Dihydroneopterin aldolase is an enzyme of folate biosynthesis, and the version targeted here comes from Gammaproteobacteria. The site is a largely helical surface bordered by strand and loop residues, with a mix of hydrophobic, polar and charged side chains.

The target sequence: MMDILFIDRLTVMAYIGINDWEKNCLQKLIFDLQLSCNTEFFEDHQSVVSYIDYTHVNQVILSLVSQKHFYLIEDVANLIANTLIEKFCIYWVRVKVNKPGAIHNACNVGICVERKNKTLLKSLKKS

The starting binder, an antibody Fv: VH: EVTLKESGPALVKPTQTLTLTCTFSGFSLRTSNRAAGWIRQPPGKALEWLANIPFSIIIRYNPSLKNRLTISKDTSKNQVVLTMTNMDPVDTATYYCARAILDTFDVWGQGTMVTVSS VL: DIQMTQSPSSLSASVGDRVTITCLASEDIIIWLAWYQQKPGKAPKLLIYAASYLQSGVPSRFSGSGSGTDYTLTISSLQPEDFATYYCQQHDKYPFTFGGGTKVEIK

Predicted complex (target, then binder):
Amino acid sequence: MMDILFIDRLTVMAYIGINDWEKNCLQKLIFDLQLSCNTEFFEDHQSVVSYIDYTHVNQVILSLVSQKHFYLIEDVANLIANTLIEKFCIYWVRVKVNKPGAIHNACNVGICVERKNKTLLKSLKKS
Amino acid sequence: EVTLKESGPALVKPTQTLTLTCTFSGFSLRTSNRAAGWIRQPPGKALEWLANIPFSIIIRYNPSLKNRLTISKDTSKNQVVLTMTNMDPVDTATYYCARAILDTFDVWGQGTMVTVSS
Amino acid sequence: DIQMTQSPSSLSASVGDRVTITCLASEDIIIWLAWYQQKPGKAPKLLIYAASYLQSGVPSRFSGSGSGTDYTLTISSLQPEDFATYYCQQHDKYPFTFGGGTKVEIK
């Protein structure tokens, strides 16, 4: 059983894109996150859900996105997903990155990546 | 208020095994999503990371000491235990336990000085 | 292993001075740099994590910056209680490693 923490429409101003004009112009990126909450089982038939500190998640995302110019939203999505898996020890994440205004006739263009922590999932199956 | 306290022997002879216990107060190892770690500091020298035991099962050890270290937790006693085999005078240091978050250490015990000599 | 080089190894400054300490990583650690303060006979105290985030309860005169390999701790107006040794720590990959420390002395 897996509880999911949602962070919807987290908005960050970023330097993003392959065009020369994008190097000096902050653009809006919008993130939708789904993060699994880990469950620990104990010998006395008790279990505990370990809830994620969403304040630390927010701080880390802002720092990662602001550290440099990114060319592709895919690179931003992959960096965030891998960081959440590795640093927060989360079993499963889904990261959606939206770049509004990238196409005139669309509200959004974006990418959604899904990642699992294979090492933690193996440990869960053995318990 | 969260506090950590190290306990164990102050003096150990060379080749003996050191066992240090860290007792947590103000939160529960059983019900919290917190990792713990051990760090040592030789007198007048820099800090050296030894081991982390996270909420999950994946334990991390300093590779330079990996065959000598064992870290475990006893959630019924709210304790984390470090065992270090084959002690040598160069292992003389203050040993700290600490609560870990994002692979940093946000709450530290007061430390316990361990001297290794004949 | 990622080696952390702090500079200077020691410095002397007056109350009210702006103090800058640097930490260089032997490889890219992205943003994963922490700063600790340690007073004589005491355990270290976390000041900053992820290069620039101030730990709860730390005075705002402390700030951190940097990314990649080069990182800086700044004390904007040194106070008498800031007399201590400061350590950086990379928290990117194990083994987690510390800098050699910077001793800050008040003139």

Residues are numbered sequentially along each chain, not by an antibody scheme. All structures and binding outcomes here are computed, not measured. Each trial is compared with the baseline, the best design so far.

## Trial 1: heavy-chain T31R

Thr31 in CDR-H1 only grazes target Val48, and T31R gives it a long, positively charged side chain. The predicted effect is neutral, so the baseline stays. Arg31 finds no lasting partner, and heavy-chain Phe55 loses its packing against target Glu40 and Ser50, apparently at little cost.

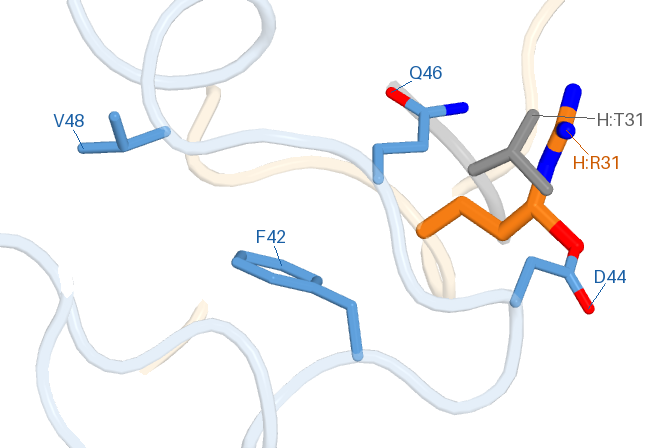
Heavy-chain T31R, with the old side chain in gray, the new one in orange, and target Phe42, Asp44, Gln46 and Val48 in blue. These views use one predicted model apiece and draw its polar contacts as dashes; a bond that most other predictions lack is treated as absent in the text.

## Trial 2: heavy-chain I57L

I57L moves the branch point of a CDR-H2 side chain that rests against target Ser123. The modelled interaction is essentially unchanged, and isoleucine stays. Leucine only brushes Ser123, while neighboring heavy-chain Ser56 gains contact with target Leu120, perhaps an even trade.

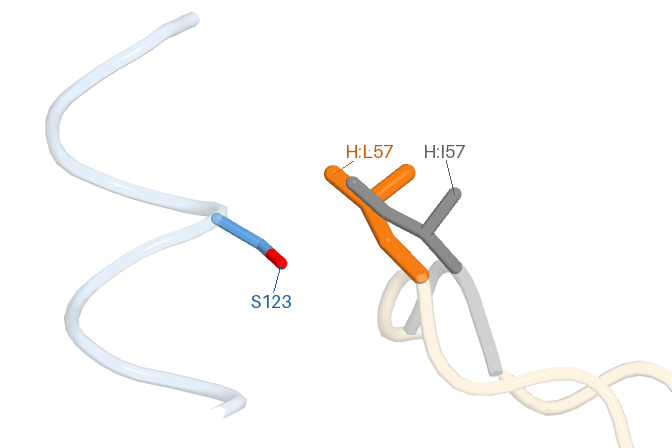
Heavy-chain I57L beside target Ser123.

## Trial 3: heavy-chain S56H

Ser56 in CDR-H2 lies just within reach of target Leu120, and S56H puts a ring there. The edit is computed to be neutral and is not kept. The histidine settles against target Phe41, Cys89 and Leu120, and light-chain Tyr49 gains a hydrogen bond to target His56.

Losses elsewhere may cancel these gains. Heavy-chain Arg30 gives up its salt bridge to target Asp44 and its contact with Phe42, and heavy-chain Ile58 leaves target Leu120.

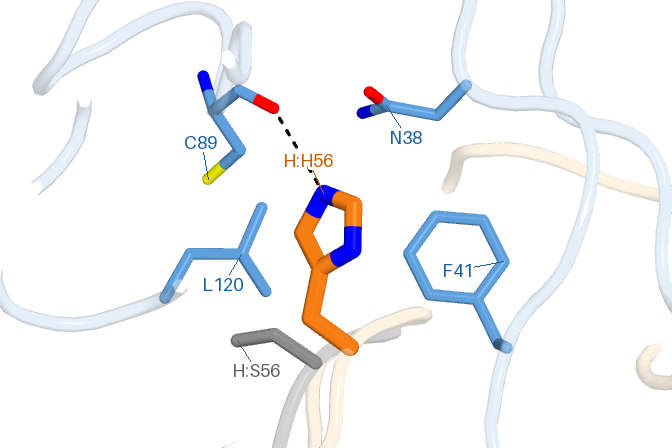
Heavy-chain S56H with target Asn38, Phe41, Cys89 and Leu120.

## Trial 4: light-chain W32Y

Trp32 in CDR-L1 lies against target Val60, Thr83 and Lys87. W32Y keeps the position aromatic but makes it smaller. The modelled interaction gets much weaker, and the edit is dropped. No reliable bound structure emerges, so the new contacts are unknown. A single ring probably cannot span the helical surface that tryptophan covers.

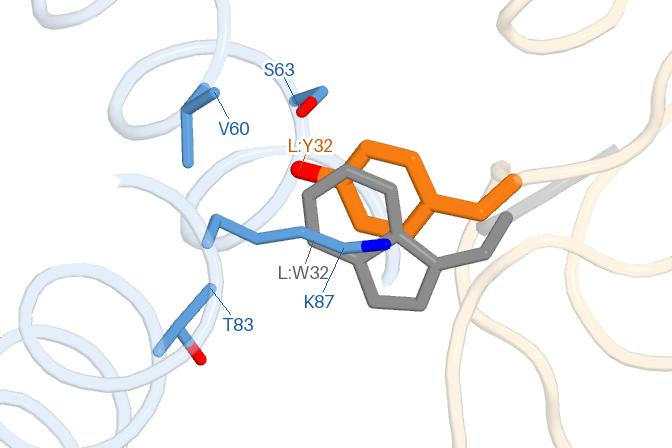
Light-chain W32Y with target Val60, Ser63, Thr83 and Lys87.

## Trial 5: light-chain W32Q

W32Q offers target Val60, Thr83 and Lys87 a flexible, polar glutamine in place of the same tryptophan. The predicted effect is strongly negative, and again the binder cannot be placed with confidence. Trp32 stays. Both tyrosine and glutamine can donate hydrogen bonds, which suggests that the missing ingredient is tryptophan's broad, flat surface.

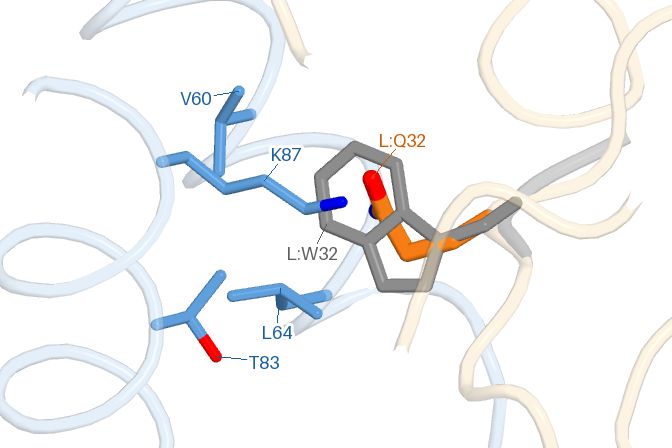
Light-chain W32Q with target Val60, Leu64, Thr83 and Lys87.

## Trial 6: light-chain S52W

Ser52 in CDR-L2 makes glancing contact with target Ser63, and S52W greatly enlarges it. Predicted binding hardly moves, leaving the baseline as it is. The tryptophan does lean on Ser63, but covering a small polar residue probably earns little.

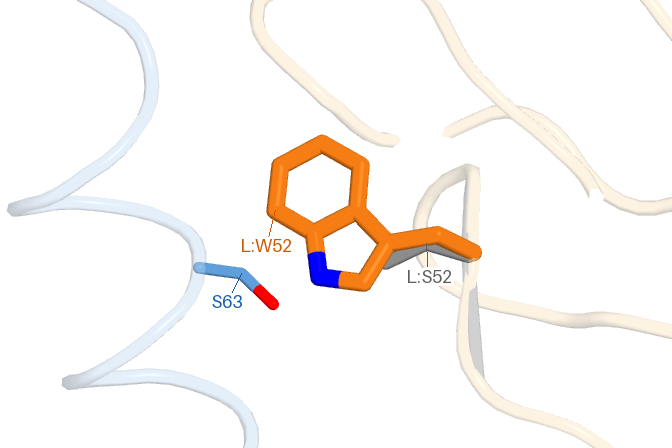
Light-chain S52W beside target Ser63.

## Trial 7: light-chain H91F

His91 in CDR-L3 hydrogen-bonds through its backbone to target Lys87. H91F replaces its polar ring with a larger, nonpolar one. This is computed to be highly unfavorable, and histidine stays. The variant has no dependable binding geometry to inspect. Phenylalanine has the same backbone atoms, so the histidine side chain may matter indirectly, by holding the loop in shape.

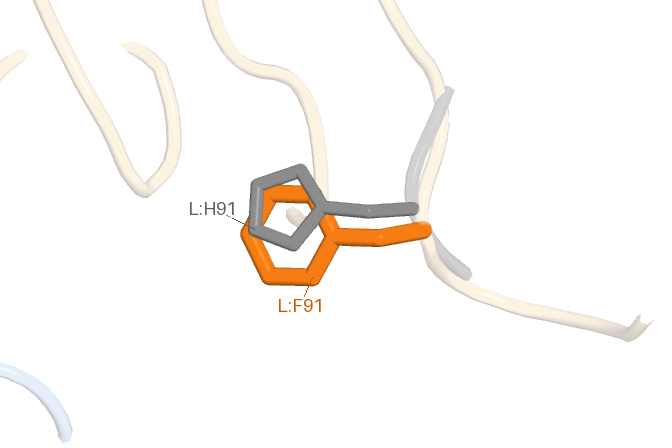
Light-chain H91F, with no target residue near enough to show.

## Trial 8: light-chain Y53F

Tyr53 in CDR-L2 rests on target Gln59 and hydrogen-bonds to that residue's backbone and to target Ser63. Y53F removes its hydroxyl. The modelled interaction gets stronger, and this variant becomes the baseline.

Phe53 lies across target Gln59, Val60 and Ser63, while light-chain Tyr49 switches its hydrogen bond from target Gln59 to His56. Interface hydrogen bonds must repay the cost of shedding water, and here a plain ring that reaches the hydrophobic valine seems the better bargain.

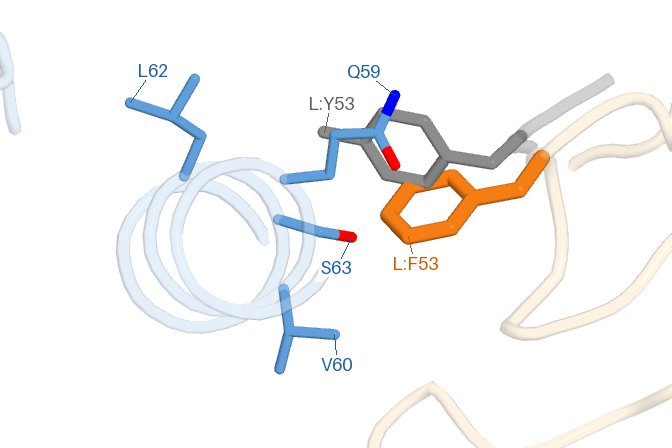
Light-chain Y53F with target Gln59, Val60, Leu62 and Ser63.

## Trial 9: heavy-chain T104A

T104A trims a CDR-H3 threonine that has no consistent contact with the target. The predicted effect is positive, and the edit joins Y53F in the baseline. Alanine has no steady partner either, though nearby heavy-chain Leu102 recovers a contact with target His56 that the starting design also has. The smaller residue may help the loop settle, but the contacts do not fully explain the gain.

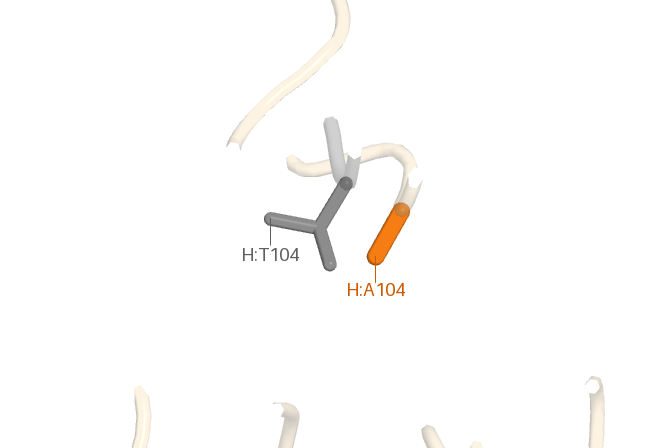
Heavy-chain T104A, with no target residue close enough to draw.

## Trial 10: light-chain F53P

F53P puts proline where the phenyl ring meets target Gln59, Val60 and Ser63. The edit is computed to be unfavorable, so Phe53 stays.

Proline keeps only the Gln59 contact, and the binder shifts. Light-chain Ile31 and the Ala50 backbone pick up target Ser63, and light-chain Tyr49 returns its hydrogen bond from target His56 to Gln59. Heavy-chain Ile58 and Leu102 lose target Thr119 and His56, respectively. The lost ring surface and proline's constrained backbone could both contribute.

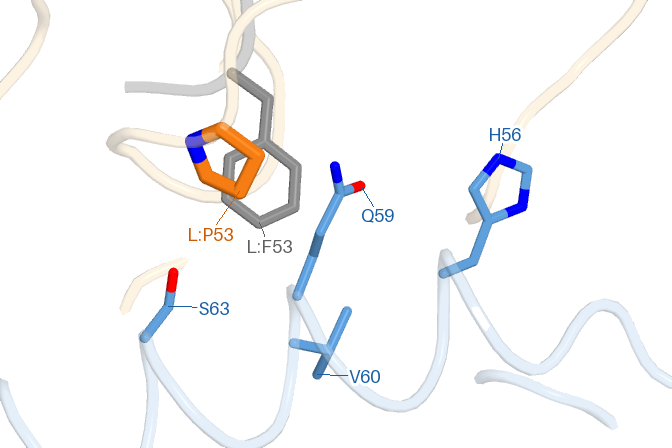
Light-chain F53P with target His56, Gln59, Val60 and Ser63.

## Trial 11: light-chain I30A

In the current baseline, Ile30 of CDR-L1 touches target Leu79. I30A cuts it back to a methyl group. The modelled interaction holds about level, and the edit is not carried forward. Alanine just skims target Leu64 and Gln67, while light-chain Ile31 gains contact with target Ser63. The Leu79 contact appears dispensable.

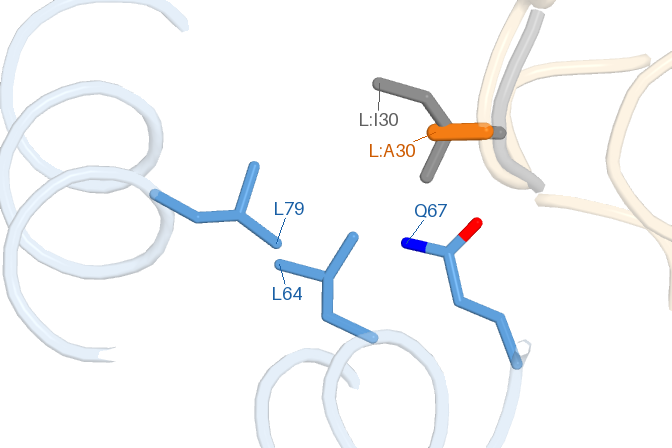
Light-chain I30A with target Leu64, Gln67 and Leu79.

## Trial 12: heavy-chain L102V

Leu102 in CDR-H3 nestles against target His56, Lys87 and Phe88, and L102V shortens it by one carbon. The predicted effect is negative, so leucine remains. Valine touches the same residues, which means the list of partners cannot explain the loss. A shorter side chain, branched nearer the backbone, may fill the space less snugly.

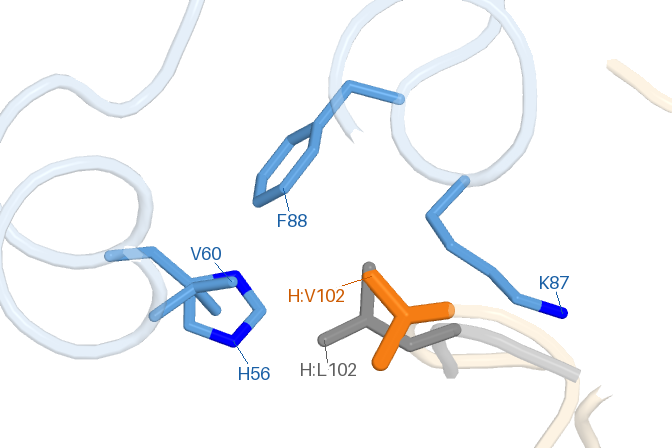
Heavy-chain L102V with target His56, Val60, Lys87 and Phe88.

## Trial 13: heavy-chain P54R

Pro54 in CDR-H2 makes no lasting contact with the target. P54R exchanges its rigid ring for a long, charged side chain. The change is computed to be favorable and enters the baseline.

Arg54 reaches target Cys89, and its heavy-chain neighbors engage too: Phe55 meets target Leu120, Ser56 hydrogen-bonds to target Glu43, and Ile57 touches target Thr119. The arginine forms no salt bridge with the target, so the benefit may come from its reach and from releasing the loop from proline's constraint.

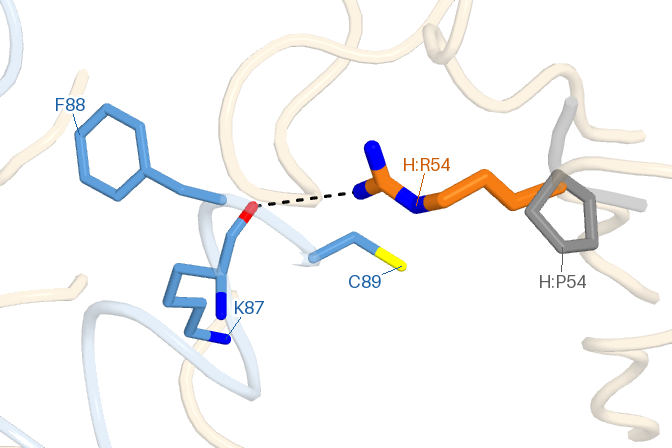
Heavy-chain P54R with target Lys87, Phe88 and Cys89.

## Trial 14: light-chain I30T

Ile30 in CDR-L1 now rests against target Gln67, and I30T makes it smaller and more polar. Predicted binding stays about the same, and isoleucine is retained. Threonine keeps the Gln67 contact. Together with the alanine result, this suggests a position that does not need hydrophobic bulk.

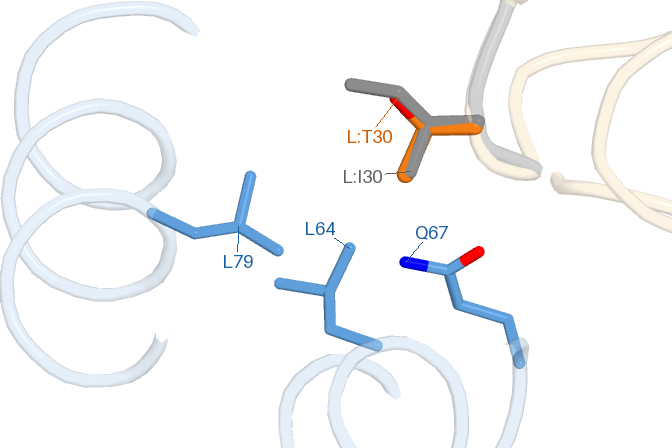
Light-chain I30T with target Leu64, Gln67 and Leu79.

## The best design and what the target wants

The best design in the series combines light-chain Y53F with heavy-chain P54R/T104A. Its modelled interaction is much stronger than that of the starting design, and its interface is predicted with confidence.

Its sequence: VH: EVTLKESGPALVKPTQTLTLTCTFSGFSLRTSNRAAGWIRQPPGKALEWLANIRFSIIIRYNPSLKNRLTISKDTSKNQVVLTMTNMDPVDTATYYCARAILDAFDVWGQGTMVTVSS VL: DIQMTQSPSSLSASVGDRVTITCLASEDIIIWLAWYQQKPGKAPKLLIYAASFLQSGVPSRFSGSGSGTDYTLTISSLQPEDFATYYCQQHDKYPFTFGGGTKVEIK

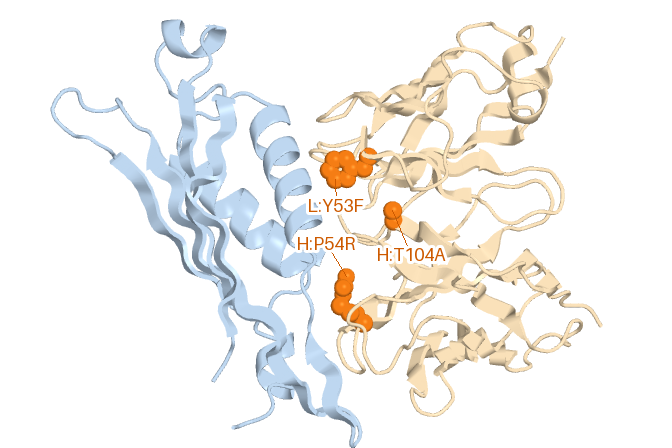
The whole final complex, with the target in pale blue, the binder in pale orange, and side chains that differ from the start as orange spheres.

The predictions favor large, well-fitted hydrophobic side chains against the target's helices. Light-chain Trp32 covers target Val60, Thr83 and Lys87, light-chain Phe53 lies along target His56, Gln59, Val60 and Ser63, and heavy-chain Leu102 fits against target His56, Lys87 and Phe88. Target Lys87 looks like a hub, since it also forms a salt bridge with heavy-chain Asp103, untested here, and hydrogen bonds with the backbone of light-chain His91 and Asp92.

Around that core, the predictions favor histidine over phenylalanine at light-chain 91, alanine over threonine at heavy-chain 104, and arginine over proline at heavy-chain 54, possibly because these residues position their loops. They argue against shrinking light-chain Trp32 or heavy-chain Leu102, and against proline or a ring hydroxyl at light-chain 53. Light-chain 30 and heavy-chain 57 tolerate the replacements tried, while extra bulk at heavy-chain 31 or 56 or light-chain 52 brings no computed gain.